# Designing a nanobody against ribosomal protein uL22

The target is uL22, a protein of the large ribosomal subunit. The site is a mostly helical surface where hydrophobic side chains lie among polar and charged ones.

Target sequence: MIQKNKNFATAKAKSIRVSPRKLNLVASFIRNMKVSEALVQLTFSPKRIAKIVKDCLQSAIANAENNLGLDIDRLIITKATVGKSVVMKRIMPRAKGRATRINKFFSNLYITVTEKEDN

Starting nanobody (VHH): EVQLVESGGGVVQPGGSLRLSCAASGFTFSEANMYWYRQAAGIERELIAAILKSGRTNYVDSVKGRFTISRDNSENTMYLQMNSLRAEDTGLYYCARVRFVMAGGRLVPEVVSWGQGTLVTVSS

In silico complex, binder last:
């Protein structure tokens, strides 16, 4: 199925167990790259964060090709944004009746790829 | 007709240096992402370095800091400067042009052109 007049596709990865700051370093790095260039950069990175970003990018590319018939060779990453999802607040008991609050960050990643002419 | 021709291989002692060249023709070189692979005996070819049309470079950990990939778009030539060579660097070195294709719902690399390879032997 192809939607008329749409030249972009989006993918979301939810509930990523990485701080928004760390995730955004990778997301901002690939912003405005051709999808093939971004995949090369992410593939060479050994970090687990890079694999997460790569998988989300692959979903956006698949949406662009399968749902909209966009030309993969002309896809550019026009959005790569990070949102704070859930902060899991835990109480860890400690000696002498003291408790410590522990925050666990979850992030959302949003990637948009857009078909553009070279220029 | 796409052609990739590697040169510059040879025999070198450990710690030595070699500079490989890949002369390209039959496509718009300045618009291509170019890759170096190597193949040791009994092993599949492995990607070791990439240089994108933007000029950005990437290296696998085993060669990072020792190898430098570069390109000269006016000469349609890619280079690999190899320093501090080790015995495990011995193998056949290929330049490659890679395109990305959809397979199984993922965009994956496919080598569309290989060179013949140039042999690098690191031994005393």
């Amino acid at each position: 199925m192809i939607q008329k007049n749409k030249n972009f596709a989006t993918a979301k990865a939810k509930s990523i167990r990485v701080s928004p700051r760390k995730l955004n370093l990778v997301a901002s790095f690939i912003r405005n790259m051709k999808v093939s260039e971004a995949l090369v950069q992410l593939t060479f990175s050994p970090k687990r964060i890079a694999k997460i970003v790569k998988d989300c990018l692959q979903s956006a590319i698949a949406n662009a090709e399968n749902n909209l018939g966009l030309d993969i060779d002309r896809l550019i990453i026009t959005k790569a944004t990070v949102g704070k999802s859930v902060v899991m607040k835990r109480i860890m008991p400690r000696a002498k009746g003291r408790a410590t609050r522990i925050n666990k960050f979850f992030s959302n990643l949003y990637i948009t790829v857009t078909e553009k002419e070279d220029n | 007709e796409v052609q990739l021709v590697e040169s510059g291989g040879g025999v070198v002692q450990p710690g030595g240096s070699l500079r490989l060249s890949c002369a390209a023709s039959g496509f718009t070189f300045s618009e291509a992402n170019m890759y170096w692979y190597r193949q040791a005996a009994g092993i599949e070819r492995e990607l070791i370095a990439a240089i994108l049309k933007s000029g950005r470079t990437n290296y696998v950990d085993s060669v990072k800091g020792r190898f430098t990939i570069s390109r000269d778009n006016s000469e349609n030539t890619m280079y690999l400067q190899m320093n501090s060579l080790r015995a495990e660097d011995t193998g056949l070195y290929y330049c490659a042009r890679v395109r990305f294709v959809m397979a199984g719902g993922r965009l994956v690399p496919e080598v569309v052109s290989w060179g013949q390879g140039t042999l690098v032997t690191v031994s005393s």

Nothing here was measured: every structure and every effect on binding is a computed prediction. Residues are numbered sequentially along each chain, not by an antibody scheme. Each step changes the template, meaning the best nanobody so far, in its binding loops (CDRs).

Step 1. Q: In CDR2, Arg56 rests against target Met33. How is predicted binding affected by asparagine in its place? A: It isn't, really. Asn56 only grazes target Glu37, while binder Asn58 picks up target Val40. The Met33 contact seems dispensable, but the template keeps arginine.

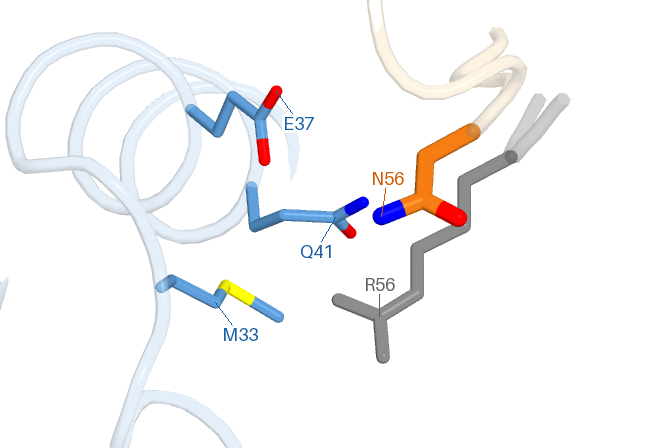
Asparagine (orange) in place of Arg56 (gray), with target Met33, Glu37 and Gln41 in blue. Only one of the repeated predictions is pictured each time, with dashes for its possible hydrogen bonds; the discussion ignores those that don't recur across predictions.

Step 2. Q: CDR2's Leu52 touches target Glu37 and Val40, and CDR3's Phe100 touches target Ser36, Leu39 and Val40. Is predicted affinity enhanced by asparagine in place of Leu52 and isoleucine in place of Phe100? A: No, greatly diminished. No reliable bound arrangement emerges. Lost hydrophobic cover around Val40 may be why, though either change could be responsible.

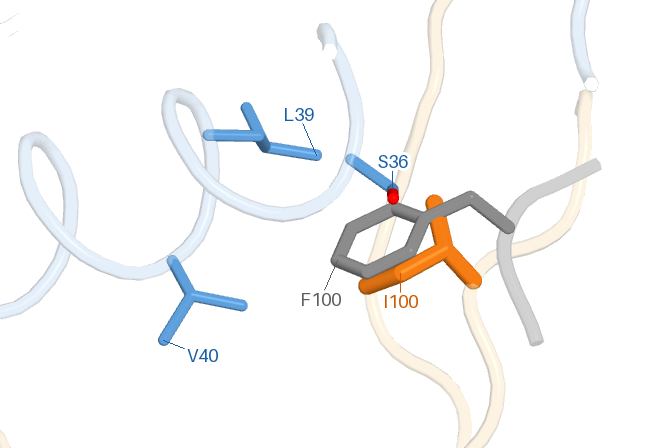
Isoleucine in place of Phe100, with target Ser36, Leu39 and Val40.

Step 3. Q: CDR2's Asn58 lies against target Phe44. Would a variant with glycine in its place outcompete the template? A: Yes, it is predicted to, and it becomes the template. Glycine hardly reaches Phe44, so contacts don't explain the gain. Perhaps removing the side chain lets the surfaces settle together.

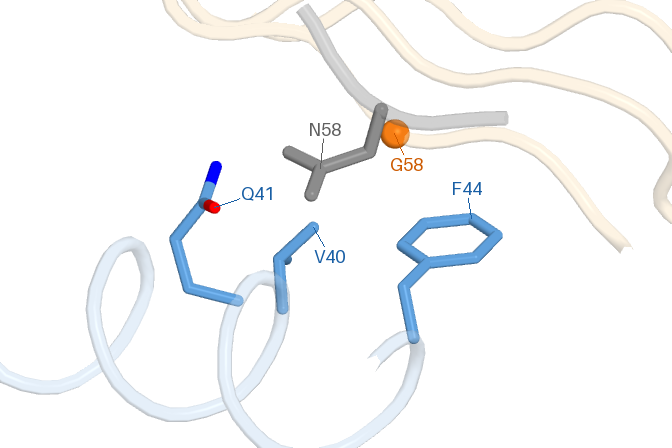
Glycine in place of Asn58, with target Val40, Gln41 and Phe44.

Step 4. Q: Binder Arg56 meets target Met33. CDR3's Leu107 nestles among target Leu39, Ile61 and Ile72, with a backbone hydrogen bond to Gln58. How is predicted binding affected by serine in place of Arg56 and asparagine in place of Leu107? A: Very negatively. The complex becomes uncertain. Since Arg56 was replaceable earlier, the likelier cause is a polar amide facing that hydrophobic patch.

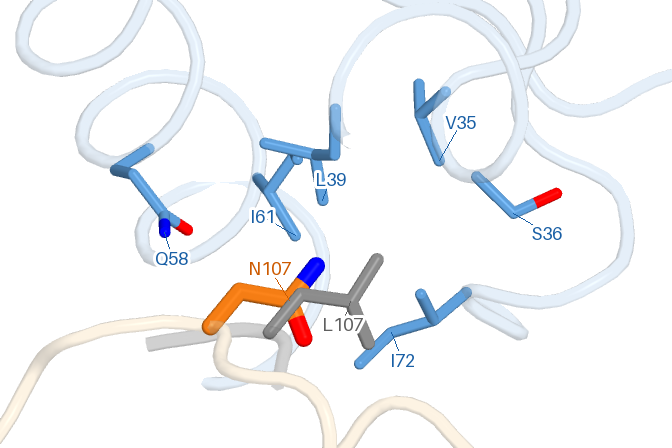
Asparagine in place of Leu107, with target Leu39, Gln58, Ile61 and Ile72.

Step 5. Q: CDR2's Ala50 touches target Phe44, while CDR3's Arg106 forms a salt bridge with target Asp55 and leans on Gln58. Is computed affinity enhanced by isoleucine in place of Ala50 and serine in place of Arg106? A: No, diminished. Ile50 adds target Val40, but Ser106 loses the bridge and most contact with Gln58. That loss, or crowding by isoleucine, could explain it.

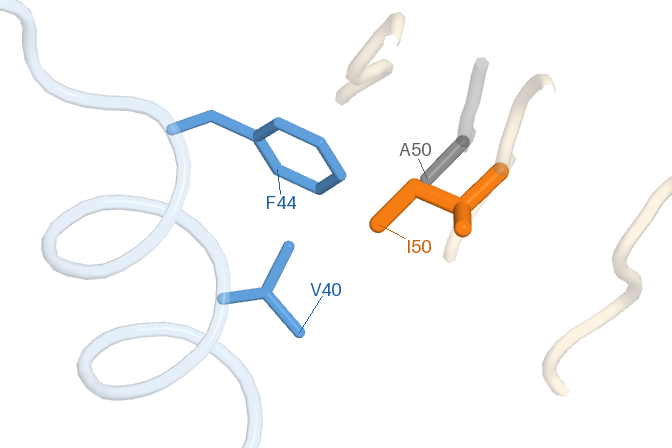
Isoleucine in place of Ala50, with target Val40 and Phe44.

Step 6. Q: CDR2's Tyr59 just brushes target Phe44. Would a variant with phenylalanine in its place outcompete the template? A: Plausibly not; they are predicted to be evenly matched, and the template stays. The contact remains marginal, suggesting the hydroxyl contributes little.

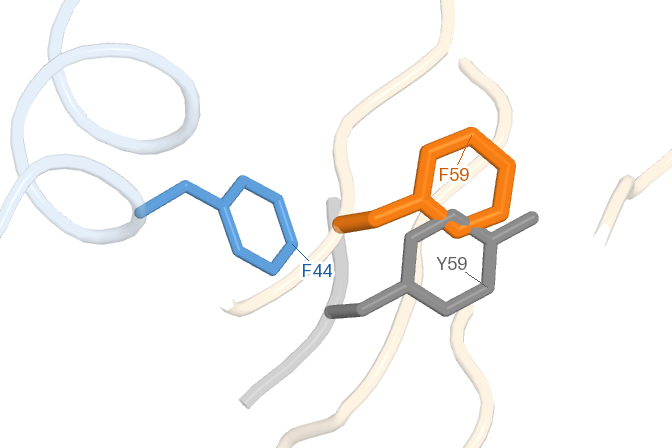
Phenylalanine in place of Tyr59, with target Phe44.

Step 7. Q: Binder Gly58 skims target Phe44, and binder Phe100 now covers target Ser36 and Val40. How is modelled binding affected by tyrosine in place of Gly58 and leucine in place of Phe100? A: Very negatively. Tyr58 reaches target Val40, Gln41 and Phe44, but Leu100 loses Val40 and binder Arg56 leaves target Met33. The bulky tyrosine may displace its neighbours, though its effect isn't isolated.

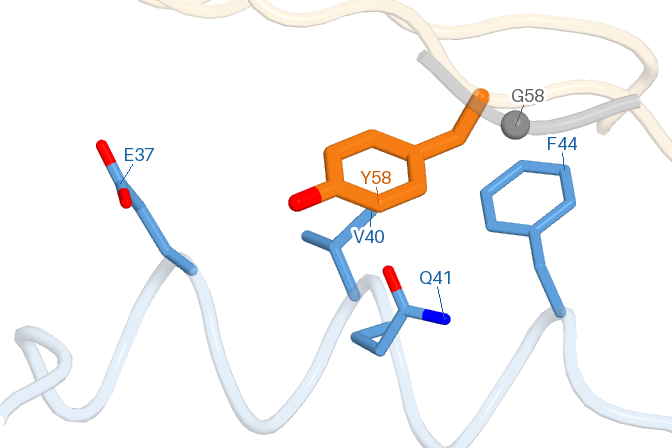
Tyrosine in place of Gly58, with target Val40, Gln41 and Phe44.

Step 8. Q: CDR2's Lys53 sits near another positive charge, target Lys34. Does arginine in its place enhance predicted affinity? A: No, it is comparable, and lysine stays. Arginine is also positive and remains near Lys34, so any repulsion presumably persists.

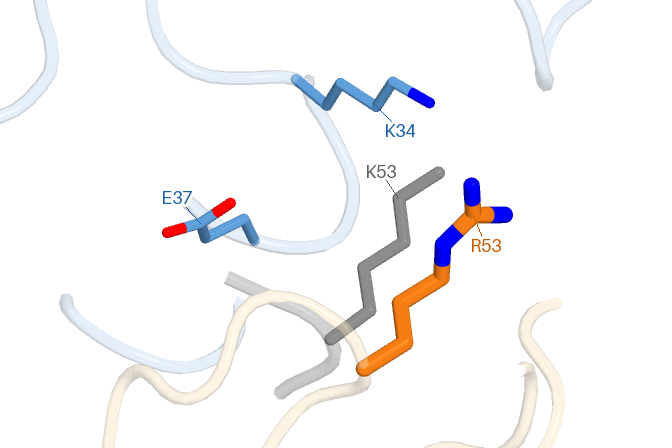
Arginine in place of Lys53, with target Lys34 and Glu37.

Step 9. Q: Binder Gly58 grazes target Phe44, and binder Arg106 engages target Asp55 and Gln58. Would a variant with aspartate in place of Gly58 and glycine in place of Arg106 outcompete the template? A: No, it is predicted to lose badly. There is no dependable complex to inspect. A charge beside Phe44, a lost salt bridge or a floppier CDR3 could each contribute.

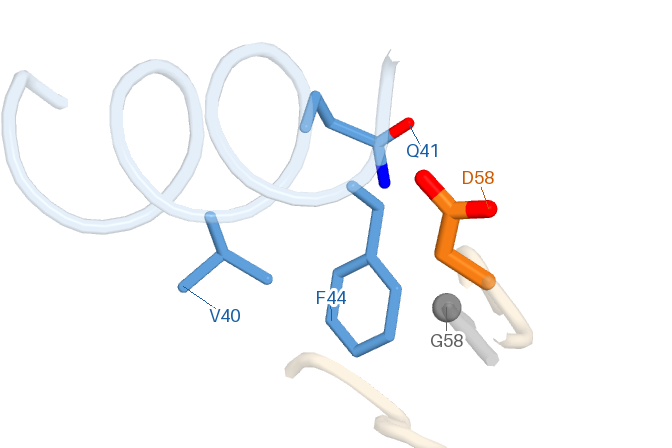
Aspartate in place of Gly58, with target Val40, Gln41 and Phe44.

Step 10. Q: Binder Tyr59 brushes target Phe44, and CDR3's Met102 lies across target Ile61, Glu65 and Ile72. How is predicted binding affected by isoleucine in place of Tyr59 and phenylalanine in place of Met102? A: Positively, and both changes enter the template. Ile59 stays peripheral, while Phe102 keeps methionine's partners and adds target Ala62. The ring may fill this patch better, but neither change is tested alone.

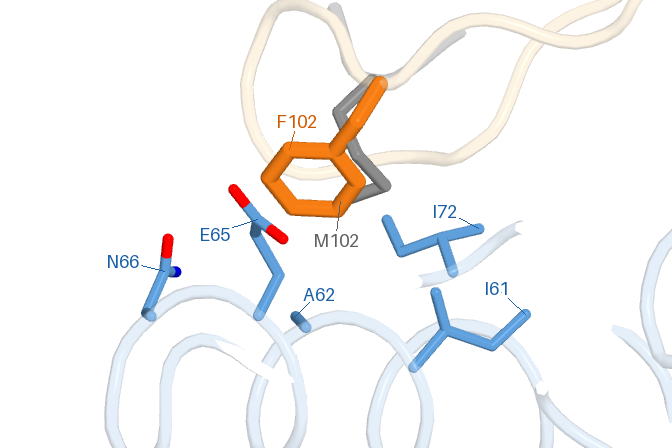
Phenylalanine in place of Met102, with target Ile61, Ala62, Glu65 and Ile72.

Step 11. Q: Binder Arg56 touches target Met33, and binder Leu107 sits among target Leu39, Ile61 and Ile72. Is computed affinity enhanced by tyrosine in place of Arg56 and phenylalanine in place of Leu107? A: No, diminished. Tyr56 meets target Glu37 and Val40 and hydrogen-bonds to Gln41, and Phe107 adds target Val35 and Ser36. However, binder Thr57 loses its backbone hydrogen bond to Gln41, so the rings may gain contact at the expense of fit.

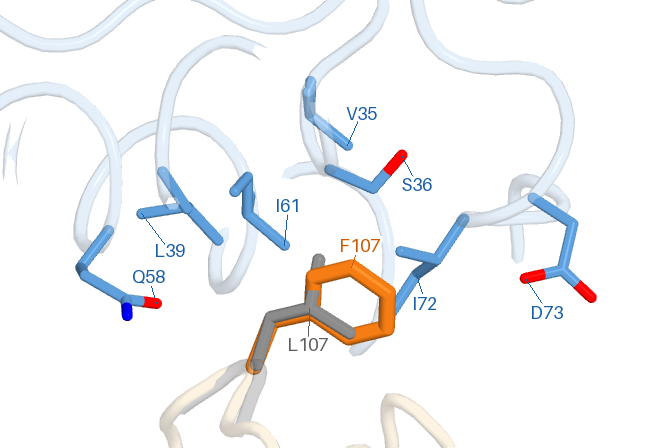
Phenylalanine in place of Leu107, with target Val35, Ser36, Leu39, Ile61 and Ile72.

Step 12. Q: Binder Phe102 covers target Ile61, Ala62, Glu65 and Ile72. Would a variant with histidine in its place outcompete the template? A: No, it is expected to lose heavily. Histidine hydrogen-bonds to Glu65 but gives up the hydrophobic partners, apparently a poor trade.

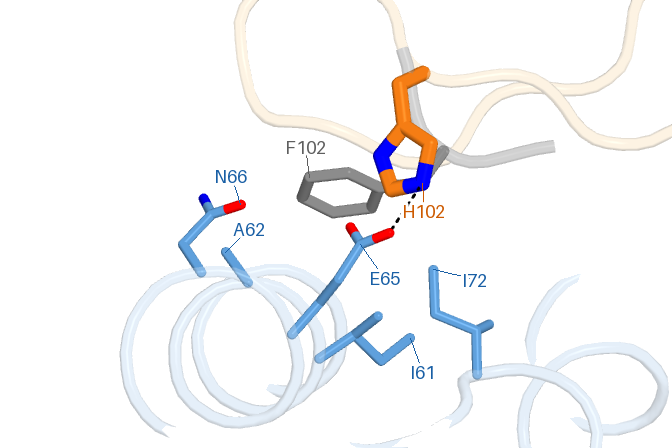
Histidine in place of Phe102, with target Ile61, Ala62, Glu65 and Ile72.

Step 13. Q: CDR3's Pro109 makes no lasting contact with the target. How is predicted binding affected by isoleucine in its place? A: Negatively. Isoleucine makes none either, so contacts offer no explanation. Proline's constrained backbone may help shape the loop.

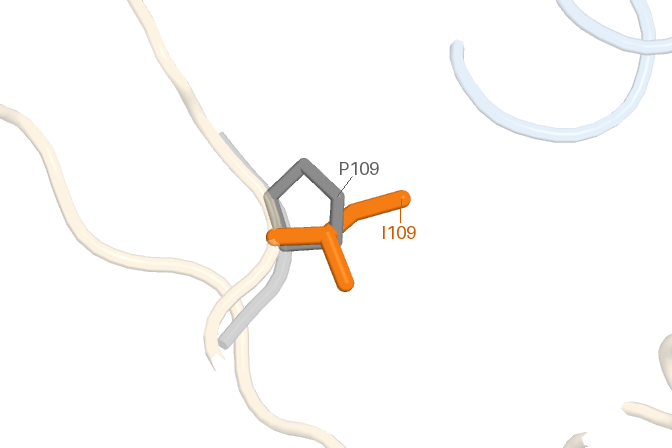
Isoleucine in place of Pro109, with no target residue near enough to draw.

Step 14. Q: Binder Phe100 rests on target Ser36 and Val40. Does leucine in its place, this time alone, enhance modelled affinity? A: No, it diminishes it. Leucine keeps Ser36 but seems too short for Val40. The drop is milder than in step 7, hinting that Tyr58 also hurt there, although the templates differ.

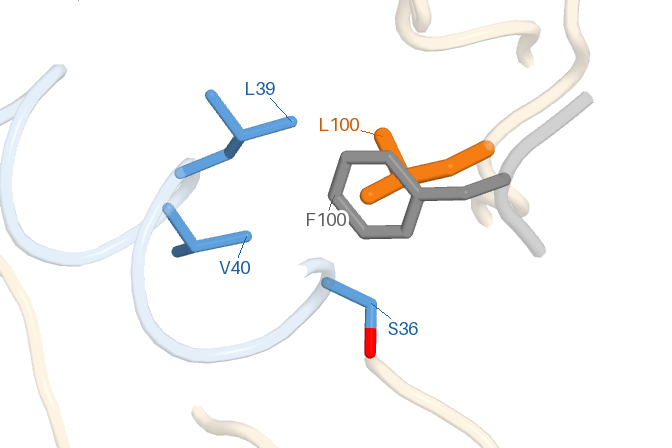
Leucine in place of Phe100, with target Ser36, Leu39 and Val40.

Step 15. Q: Binder Gly58 scarcely meets target Phe44. Would a variant with asparagine back in its place outcompete the template? A: No, it is predicted to lose. Asn58 touches Phe44 and hydrogen-bonds to target Gln41, but binder Thr57 loses its backbone bond to that residue. Glycine may leave room for the backbone to approach.

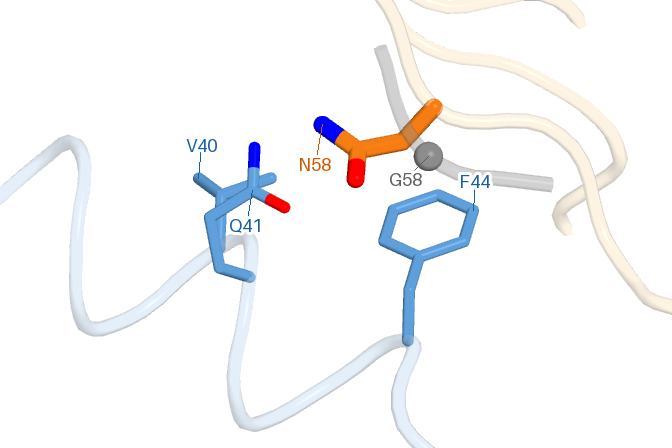
Asparagine in place of Gly58, with target Val40, Gln41 and Phe44.

Step 16. Q: Binder Leu52 contacts target Glu37 and Val40. How is predicted binding affected by phenylalanine in its place? A: Positively, making this the template. Phe52 extends to target Gln41, and Tyr35 in CDR1 now meets Val40. The broader ring probably covers this helix more snugly.

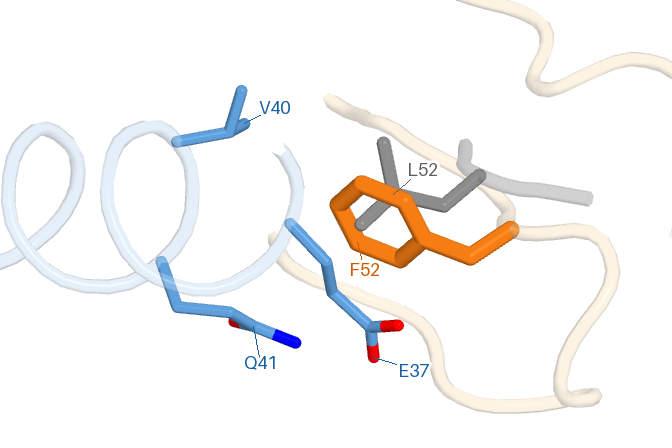
Phenylalanine in place of Leu52, with target Glu37, Val40 and Gln41.

Step 17. Q: Binder Phe52 spans target Glu37, Val40 and Gln41. Does asparagine in its place enhance computed affinity? A: No, it falls sharply. Asn52 hydrogen-bonds to Glu37, but both it and binder Tyr35 are out of touch with Val40. As in step 12, a polar bond seems unable to replace hydrophobic cover.

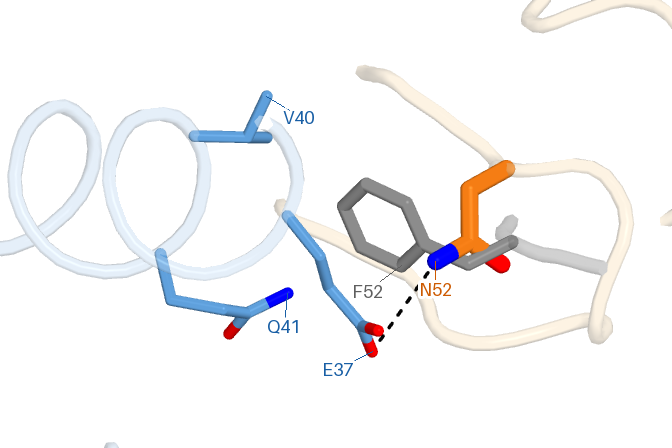
Asparagine in place of Phe52, with target Glu37, Val40 and Gln41.

Step 18. Q: Binder Leu107 tucks against target Leu39, Ile61 and Ile72, its backbone bonded to Gln58. Would a variant with aspartate in its place outcompete the template? A: No, it is predicted to lose by a wide margin. The nanobody docks differently, with Asp107 against target Pro46 and salt-bridged to Lys47. Burying a charge in the original patch is probably too costly.

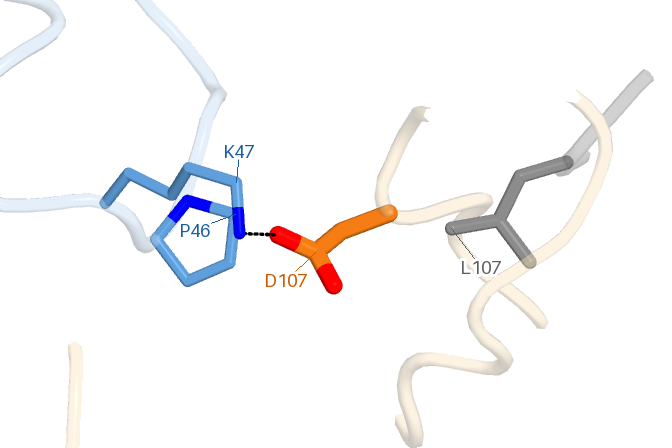
Aspartate in place of Leu107, with the old binder overlaid on the new pose beside target Pro46 and Lys47.

The best design comes from step 16. It carries Phe52, Gly58, Ile59 and Phe102, and is predicted to bind far better than the starting nanobody.

Final sequence: EVQLVESGGGVVQPGGSLRLSCAASGFTFSEANMYWYRQAAGIERELIAAIFKSGRTGIVDSVKGRFTISRDNSENTMYLQMNSLRAEDTGLYYCARVRFVFAGGRLVPEVVSWGQGTLVTVSS

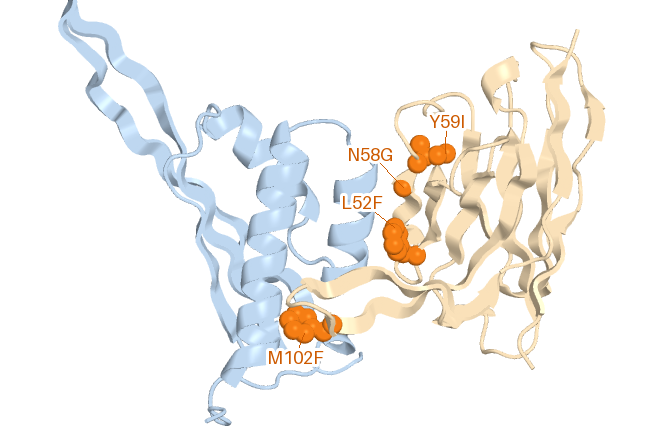
The final complex, with the target pale blue, the binder pale orange and side chains that differ from the start as orange spheres.

What does uL22 want from a binder? The predictions favor well-fitted hydrophobic side chains. In CDR3, that means leucine at 107 against target Leu39, Ile61 and Ile72, with phenylalanine at 102 extending the cover toward target Ala62. Around target Val40, they favor phenylalanines at binder positions 52 and 100, supported by Tyr35.

Target Phe44 is met by binder Ala50 and framework Leu47 and Val60. Nearby, the predictions favor glycine at binder position 58 and an intact backbone bond from Thr57 to target Gln41. They also favor keeping the binder's Pro109 and, less certainly, Arg106, while positions 53, 56 and 59 each tolerate some change.

The predictions argue against polar or charged side chains at binder positions 52, 102 and 107, a smaller one at 100, and added bulk at 58. On this surface, a new hydrogen bond does not appear to repay the loss of hydrophobic contact.